# Reading a minibinder interface on formylmethanofuran dehydrogenase subunit E

The binder covers a patch of β-strands where valine and leucine lie among small serines and threonines, bordered by charged residues and loops. This surface belongs to subunit E of formylmethanofuran dehydrogenase from Methanotrichaceae, and the sequence may represent one domain of it.

Target sequence: MYTINPDTVSLDNMIERGTEFHGHLGPFLVLGIRMGLAALSELGSRGHKDISAVVRSGSRPPVSCLADGIQISTGCTLGKGNISVLQDGVPEATFSSNGRTVSFRVRGSIAEKISKLSHDELEDFSWKISRMPLDSIIERL

Starting binder, 67 residues: QLSLNERAYENRRMPPTAMDAISAYLRRRARETGEPSDLESAREFEAFAERFARANGFPNYEAMRRQ

A model of the two together, with the target as the first chain:
């Protein structure tokens, strides 16, 4: 059984694999990856079947890309049935492992910044998000 | 030993303990914030749990969690 260790995983490798899975690199993909790693760390989870997620992102891009990022970093997948998407359209997710929960939301300032980017700025900003301090991009709820 | 539906449940499922914990959290948050959208999300997730149970051969979520 594969495990995910959020303290040792290569974020760059995870973003590269996530981009291949998702079909392009975007800022909500990276935000989802980082949010999922934070959840694994907080819950002490090894990922895959050991964690569940509900994502309030809705089904419309770009916010819905958060769910793809979360699948990459946590191993929650539609096929395993341990991730669910709610239709709020907000970049927020709640994670559970062993009866404990943690929730995160993308900070409004980050979501606002993303909404103002031109299409050709999205990839560079995605890499910037990968390097920013976690508390500057997501908030724990 | 497990039926076909039970094997699908074990291999493709958010466990009932996670559904209970997530529902409890969403309800608590809705109470704390007073935001209608937080309550709607709690209700939407609970509706998902009921649909999940029915899709897996149970009449409702309570029947599924008792197994």
């Amino acid at each position: 059984m594969y495990t995910i260790n959020p303290d040792t995983v290569s974020l760059d490798n995870m973003i590269e694999r996530g981009t291949e899975f998702h079909g392009h690199l975007g800022p909500f993909l990276v935000l989802g990856i980082r949010m999922g790693l934070a959840a694994l760390s907080e819950l002490g989870s090894r990922g895959h079947k050991d964690i569940s997620a509900v994502v309030r992102s809705g089904s419309r891009p770009p916010v819905s890309c958060l769910a793809d990022g979360i699948q990459i970093s946590t191993g929650c997948t539609l096929g395993k049935g341990n991730i669910s998407v709610l239709q709020d359209g907000v970049p927020e997710a709640t994670f559970s492992s062993n009866g404990r929960t943690v929730s995160f939301r993308v900070r409004g300032s980050i979501a606002e910044k993303i909404s103002k980017l031109s299409h050709d700025e999205l990839e560079d900003f995605s890499w910037k998000i990968s390097r920013m301090p976690l508390d500057s991009i997501i908030e724990r709820l | 030993q497990l039926s076909l539906n039970e094997r699908a449940y074990e291999n493709r499922r958010m466990p009932p303990t996670a559904m209970d914990a997530i529902s409890a959290y969403l309800r608590r948050r809705a109470r704390e914030t007073g935001e209608p959208s937080d309550l709607e999300s709690a209700r939407e997730f609970e509706a998902f749990a009921e649909r999940f149970a029915r899709a897996n051969g149970f009449p409702n979520y309570e029947a599924m969690r008792r197994q």

All structures and outcomes here are computed predictions, plausible but untested by experiment. Each step makes one or more substitutions in the parent sequence, meaning the best design so far. Target residues are labelled as such, and all others belong to the binder.

## Helix 3 and the target's loops

Step 1. E44 rests against target L86 and Q87 and hydrogen bonds to the latter's backbone, near the like charge of target D88. Does E44→K improve or worsen binding?

Result: It worsens predicted binding. The variant has no reliable pose, so contacts cannot explain why a seemingly attractive charge reversal falls short.

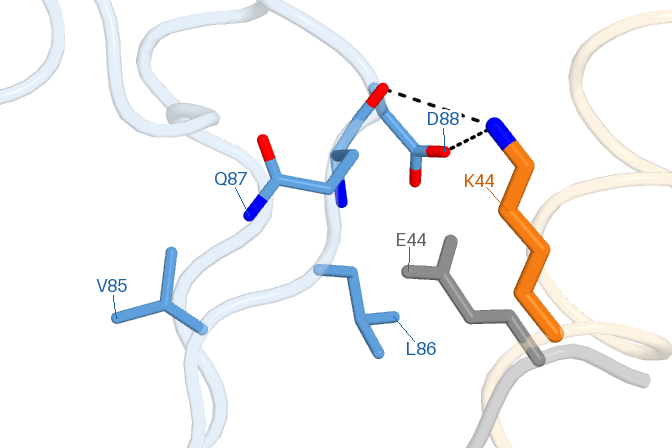
E44→K beside target L86, Q87 and D88, with the old side chain gray, the new one orange and target residues blue. Dashes in these pictures mark polar contacts in a single prediction; the text goes by what most predictions agree on, which may be fewer bonds.

Step 2. S37, in helix 3, only grazes target R56 and D88. Which binds more strongly, the S37→P variant or the parent sequence?

Result: The parent sequence is predicted to bind more strongly. The variant cannot be placed with confidence. Proline lacks a backbone NH and may disturb the helix.

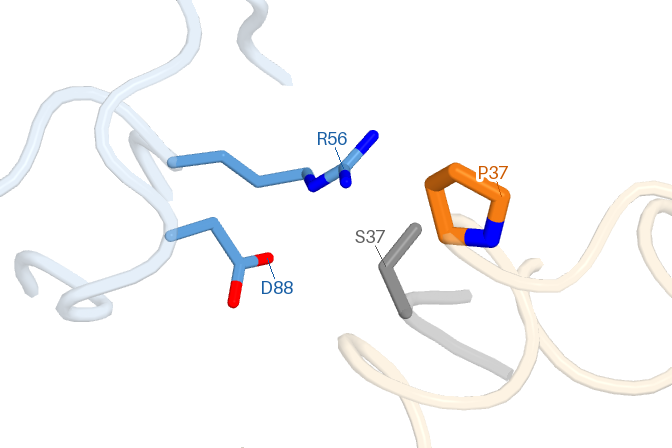
S37→P near target R56 and D88.

## The connecting loop and its flanking helices

Step 3. R12, in the loop after helix 1, brushes target K80 and G81. Could R12→G weaken the interaction?

Result: Unlikely; it is predicted to strengthen it, and G12 is carried forward. Glycine makes little contact itself, but the E10 backbone gains a hydrogen bond to target K49. Meanwhile, R13 loses its backbone bond to target K80, and M14 its packing on target I83. Glycine may let the loop settle differently while removing a positive charge near the target's lysines.

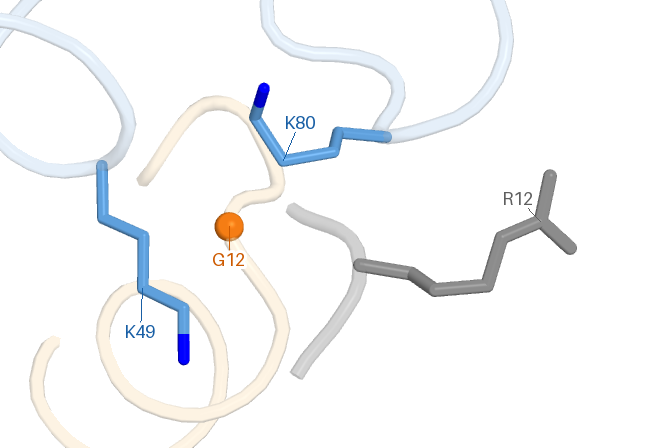
R12→G near target K49 and K80, with the earlier binder superimposed on the variant's pose.

Step 4. Y25, in helix 2, lies against target T94 and S103. If built, would the Y25→A variant beat the parent sequence?

Result: Most likely yes, by prediction, and A25 is kept. Alanine meets target T101, I22 gains contact with target T94, and R29 is no longer close to the like charge of target R56. Removing the ring probably lets helix 2 fit the strands better.

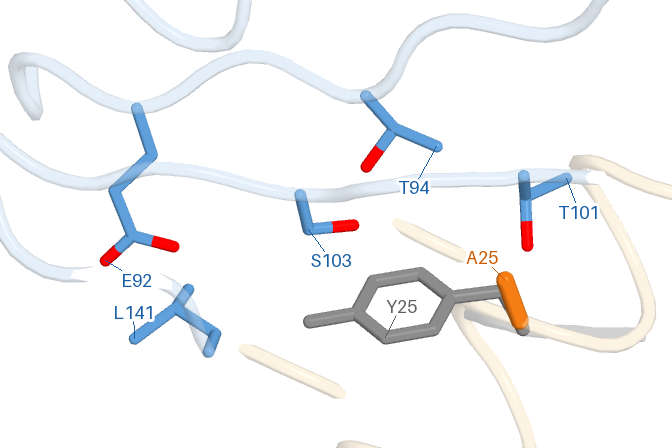
Y25→A among target T94, T101 and S103.

Step 5. Loop residue M14 nestles against target S52 and N82, and its backbone hydrogen bonds to that of target G81. Is M14→I a gain, a loss or a wash?

Result: A large predicted loss. Isoleucine keeps both packing contacts but loses the backbone bond. Its branch close to the main chain may prevent the loop from lining up.

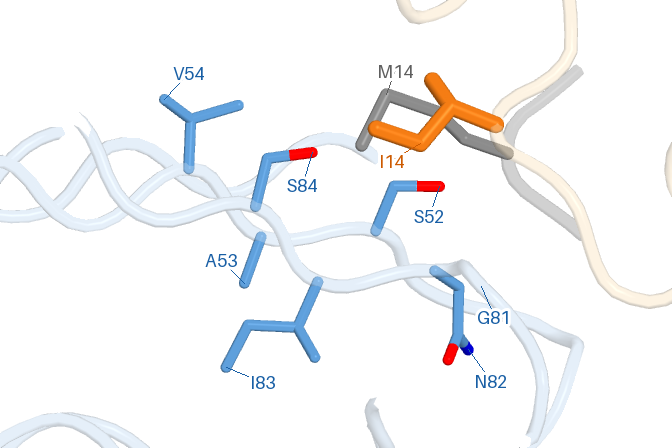
M14→I beside target S52, G81 and N82.

Step 6. Y9, in helix 1, leans on target K49, while M14 holds target S52, G81 and N82. If we introduce Y9→F and M14→Q, should we expect improvement?

Result: No, expect a steep decline. F9 contacts target K49 and K80, and the binder's N-terminal end reaches target R46 and D50. Q14 hydrogen bonds to the target G81 backbone but loses methionine's packing, and I22 leaves target T94. Given step 5, losing methionine is a plausible cause, although the two substitutions are not separated.

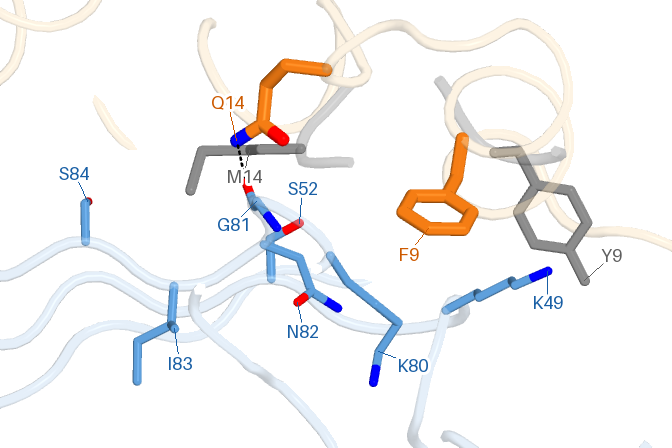
Y9→F and M14→Q with target K49, S52, K80, G81 and N82.

Step 7. R29, in helix 2, lies against target L141, close to the positive charge of target R105. Does R29→D improve or worsen binding?

Result: It greatly worsens predicted binding, and no dependable pose emerges. Aspartate may be too short to replace arginine's packing, whatever the appeal of its charge.

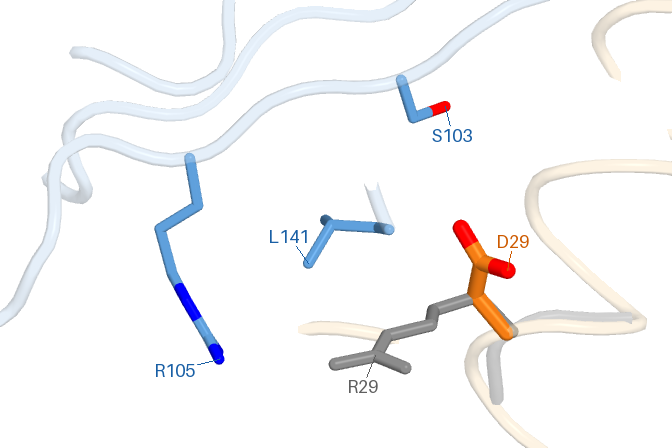
R29→D overlaid on the parent's pose, near target R105 and L141.

## Helices 2 and 3 over the strands

Step 8. D38, in helix 3, forms a salt bridge with target R56. Which binds more strongly, the D38→N variant or the parent sequence?

Result: Neither; they look equivalent in the prediction, and D38 stays. Asparagine hydrogen bonds to target R56, which R29 again approaches. A neutral polar partner appears sufficient here.

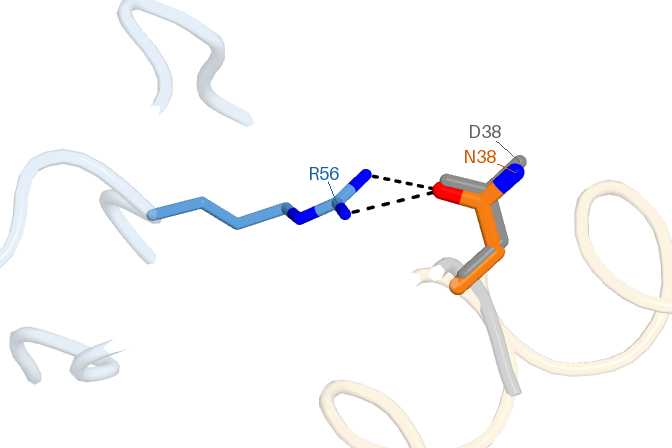
D38→N beside target R56.

Step 9. I22, in helix 2, covers target V54, T94 and S96, while F45, in helix 3, covers target V54 and L86. Could I22→W with F45→L weaken the interaction?

Result: Yes, it is predicted to weaken it severely, leaving no trustworthy pose. Tryptophan may crowd the strands, or leucine may underfill the hydrophobic patch; either or both could be responsible.

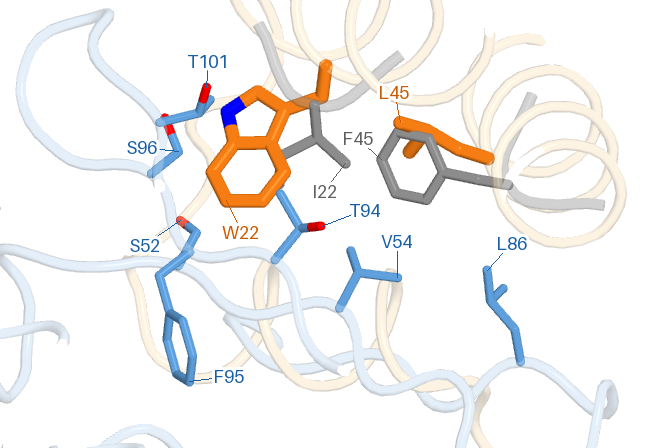
I22→W and F45→L overlaid on the parent's pose, with target V54, L86, T94 and S96.

Step 10. A18, in helix 2, lightly touches target S52 and S96. If built, would the A18→G variant beat the parent sequence?

Result: Probably not; it is predicted to fall far short. The pose shifts, bringing S3 to target D50 and E6 to target R46 and K49, while M14 loses its packing against target S52 and N82. Glycine may loosen the helix that supports the loop.

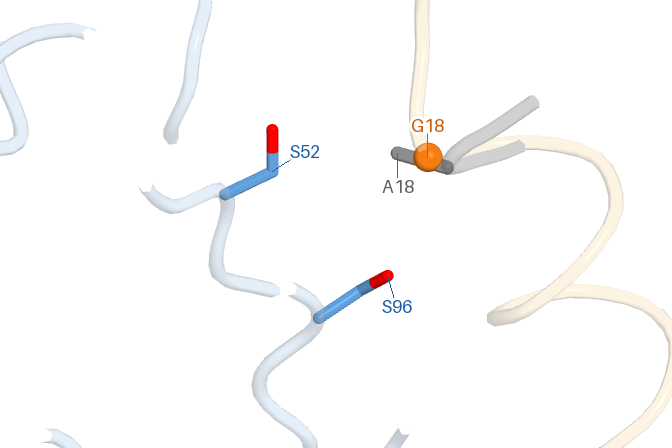
A18→G near target S52 and S96.

Step 11. A49, in helix 3, has no consistent contact with the target. Is A49→M a gain, a loss or a wash?

Result: A predicted gain, and M49 joins the parent sequence. Methionine makes no consistent contact either, so the interface does not explain the benefit. Better packing within the binder is one possibility.

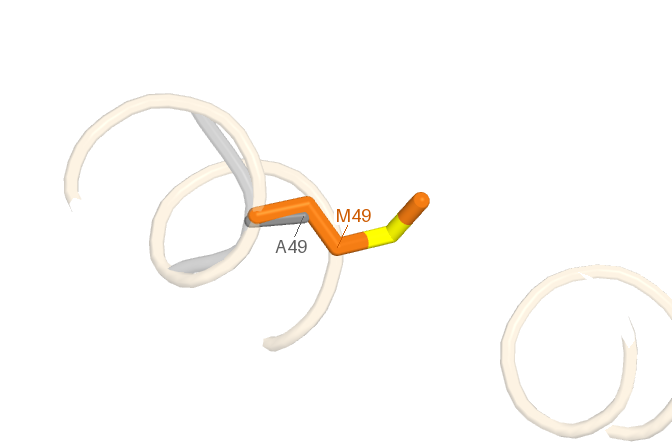
A49→M, with no target residue close enough to draw.

Step 12. L39, also in helix 3, makes no lasting target contact. If we introduce L39→R, should we expect improvement?

Result: No, expect no meaningful change, so L39 remains. Arginine likewise finds no steady partner, and a hydrogen bond gained between S41 and target D88 brings no evident advantage.

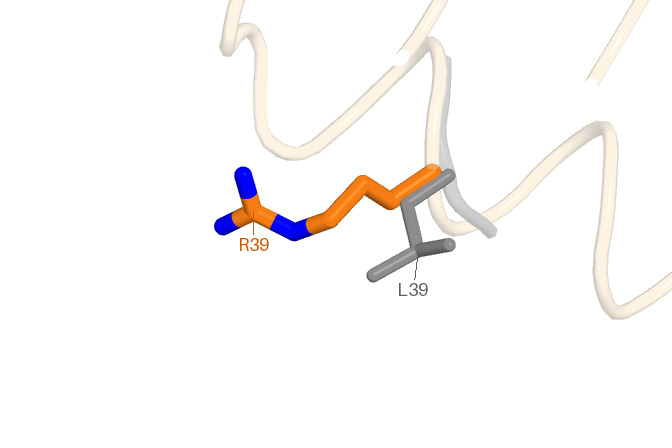
L39→R, with no target residue within drawing range.

## The loop and the neighbouring helix faces

Step 13. G12 skims target K49, K80, G81 and N82. Does G12→W improve or worsen binding?

Result: It worsens predicted binding. Tryptophan settles against target K80, but Y9 and E10 both lose their hold on target K49. Together with step 3, this suggests that the loop prefers a small, flexible residue here.

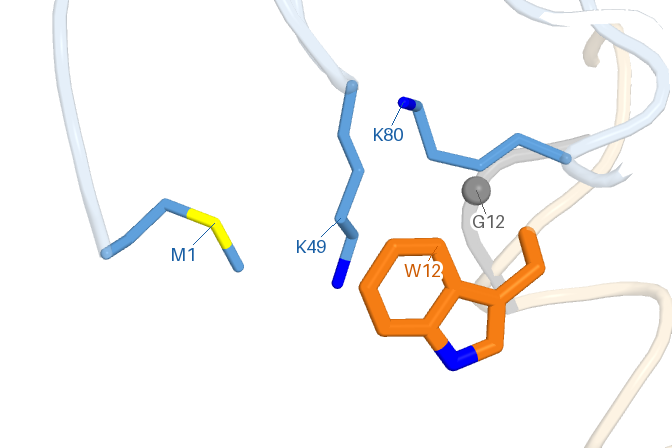
G12→W near target M1, K49 and K80.

Step 14. A18 still grazes target S52 and S96, now in a binder carrying M49. Which binds more strongly, the A18→G variant or the parent sequence?

Result: The parent sequence, by a wide predicted margin. Glycine retains only a faint touch on target S96, and Y9 comes away from target K49. The lost contacts differ from those in step 10, which suggests an underlying need for alanine's helical stability or snug fit.

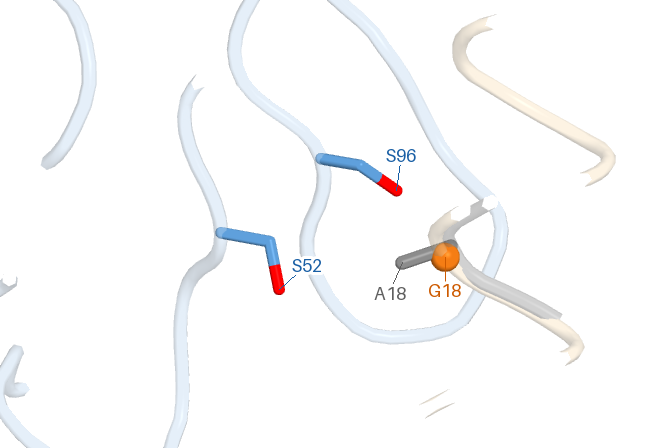
A18→G beside target S52 and S96.

Step 15. F45 presses on the hydrophobic pair of target V54 and L86. Could F45→Y weaken the interaction?

Result: Yes, a sharp weakening is predicted. Tyrosine keeps both contacts, yet the backbone hydrogen bonds from E10 to target K49 and from M14 to target G81 disappear. Accommodating a hydroxyl in this nonpolar setting may strain the fit elsewhere.

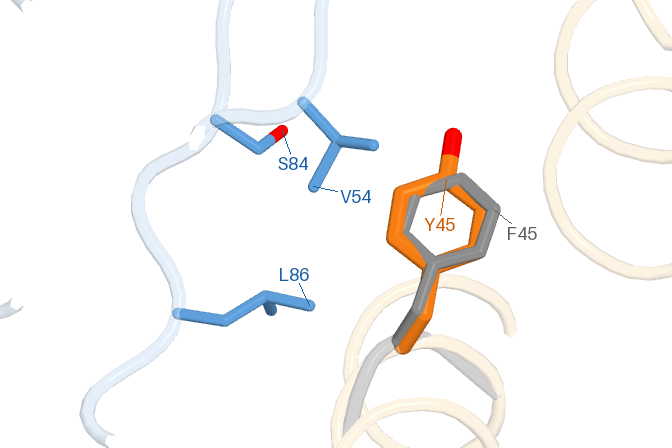
F45→Y against target V54, S84 and L86.

Step 16. A21, in helix 2, just reaches target S96, G99 and T101. If built, would the A21→M variant beat the parent sequence?

Result: Probably not; it is expected to fall far behind. Its placement is too uncertain to read contacts from. There may be no room for a long side chain between helix and strands.

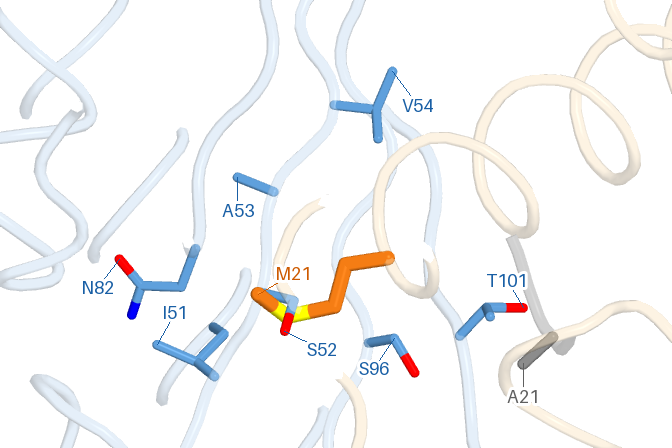
A21→M overlaid on the parent's pose, near target S52, V54, S96 and T101.

## Helix 3 along the target's S84 strand

Step 17. In helix 3, F48 now only brushes target S84, and F52 has no stable target contact. Is F48→E with F52→R a gain, a loss or a wash?

Result: A predicted gain, and both substitutions are kept. E48 still makes only slight contact, while R52 hydrogen bonds to target S84 and the backbone of target G81. Arginine's reach and hydrogen bond donors plausibly suit this polar edge, but neither substitution can be credited alone.

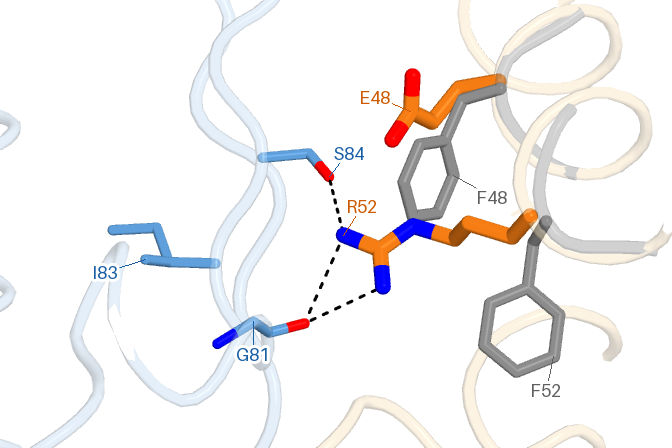
F48→E and F52→R near target G81, I83 and S84.

Step 18. Loop residue R13 skims target K80, G81 and N82, while S41, in helix 3, rests on and hydrogen bonds to target R56. If we introduce R13→N and S41→F, should we expect improvement?

Result: No, expect about the same, and neither is kept. N13 remains peripheral, and F41 trades serine's hydrogen bond for packing across target V54, R56 and L86. The S37 backbone bonds to target R56, and E48 engages target S84. The gains may merely offset the losses.

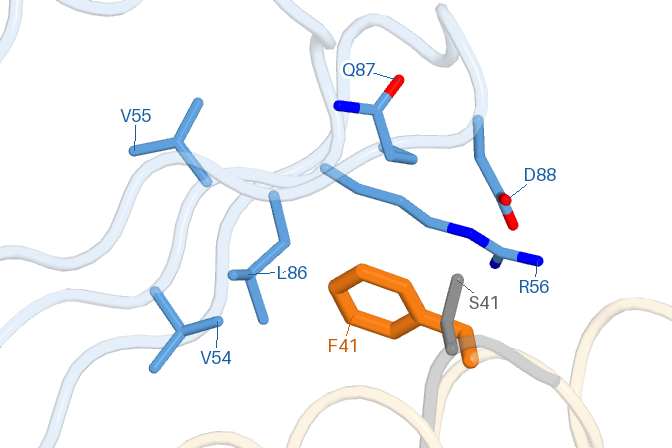
S41→F among target V54, R56 and L86.

## The interface as a whole

The best design is the one from step 17, carrying R12→G, Y25→A, F48→E, A49→M and F52→R. It is predicted to bind far better than the start, with a confidently modelled interface.

Final sequence: QLSLNERAYENGRMPPTAMDAISAALRRRARETGEPSDLESAREFEAEMERRARANGFPNYEAMRRQ

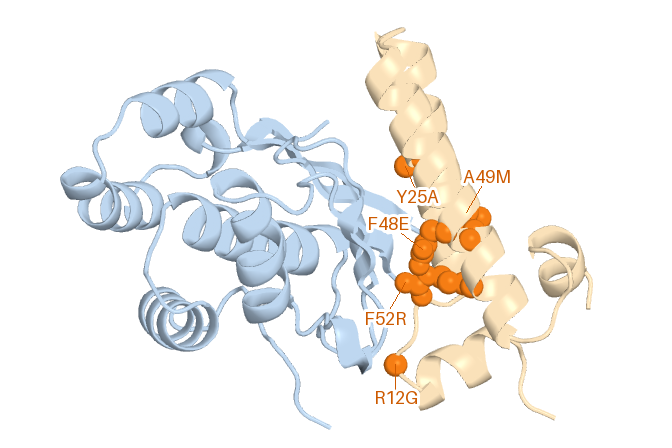
The final complex, with the target pale blue, the binder pale orange and side chains that differ from the start as orange spheres.

The predictions favor a hydrophobic centre, with I22 over target V54, T94 and S96, and F45 over target V54 and L86. Beside it, they favor flexible, unbranched M14 against target S52, N82 and I83, with its backbone bonded to target G81. Small residues suit the surrounding positions: glycine at 12, where it accompanies the hold of Y9 and E10 on target K49, and alanine at 18, 21 and 25. Methionine is preferred at 49 despite lacking steady target contact.

At the rim, the predictions favor polar partners: aspartate or asparagine at 38 for target R56, glutamate at 44 for the target Q87 backbone, and arginine at 52, introduced together with E48, for target G81 and S84. The long arginine at 29 covers target L141.

They argue against reversing the charge at 29 or 44 merely because a like charge is nearby, and against proline at 37, glycine at 18, bulk at 12 or 21, replacing M14, adding a hydroxyl to F45, or combining tryptophan at 22 with leucine at 45.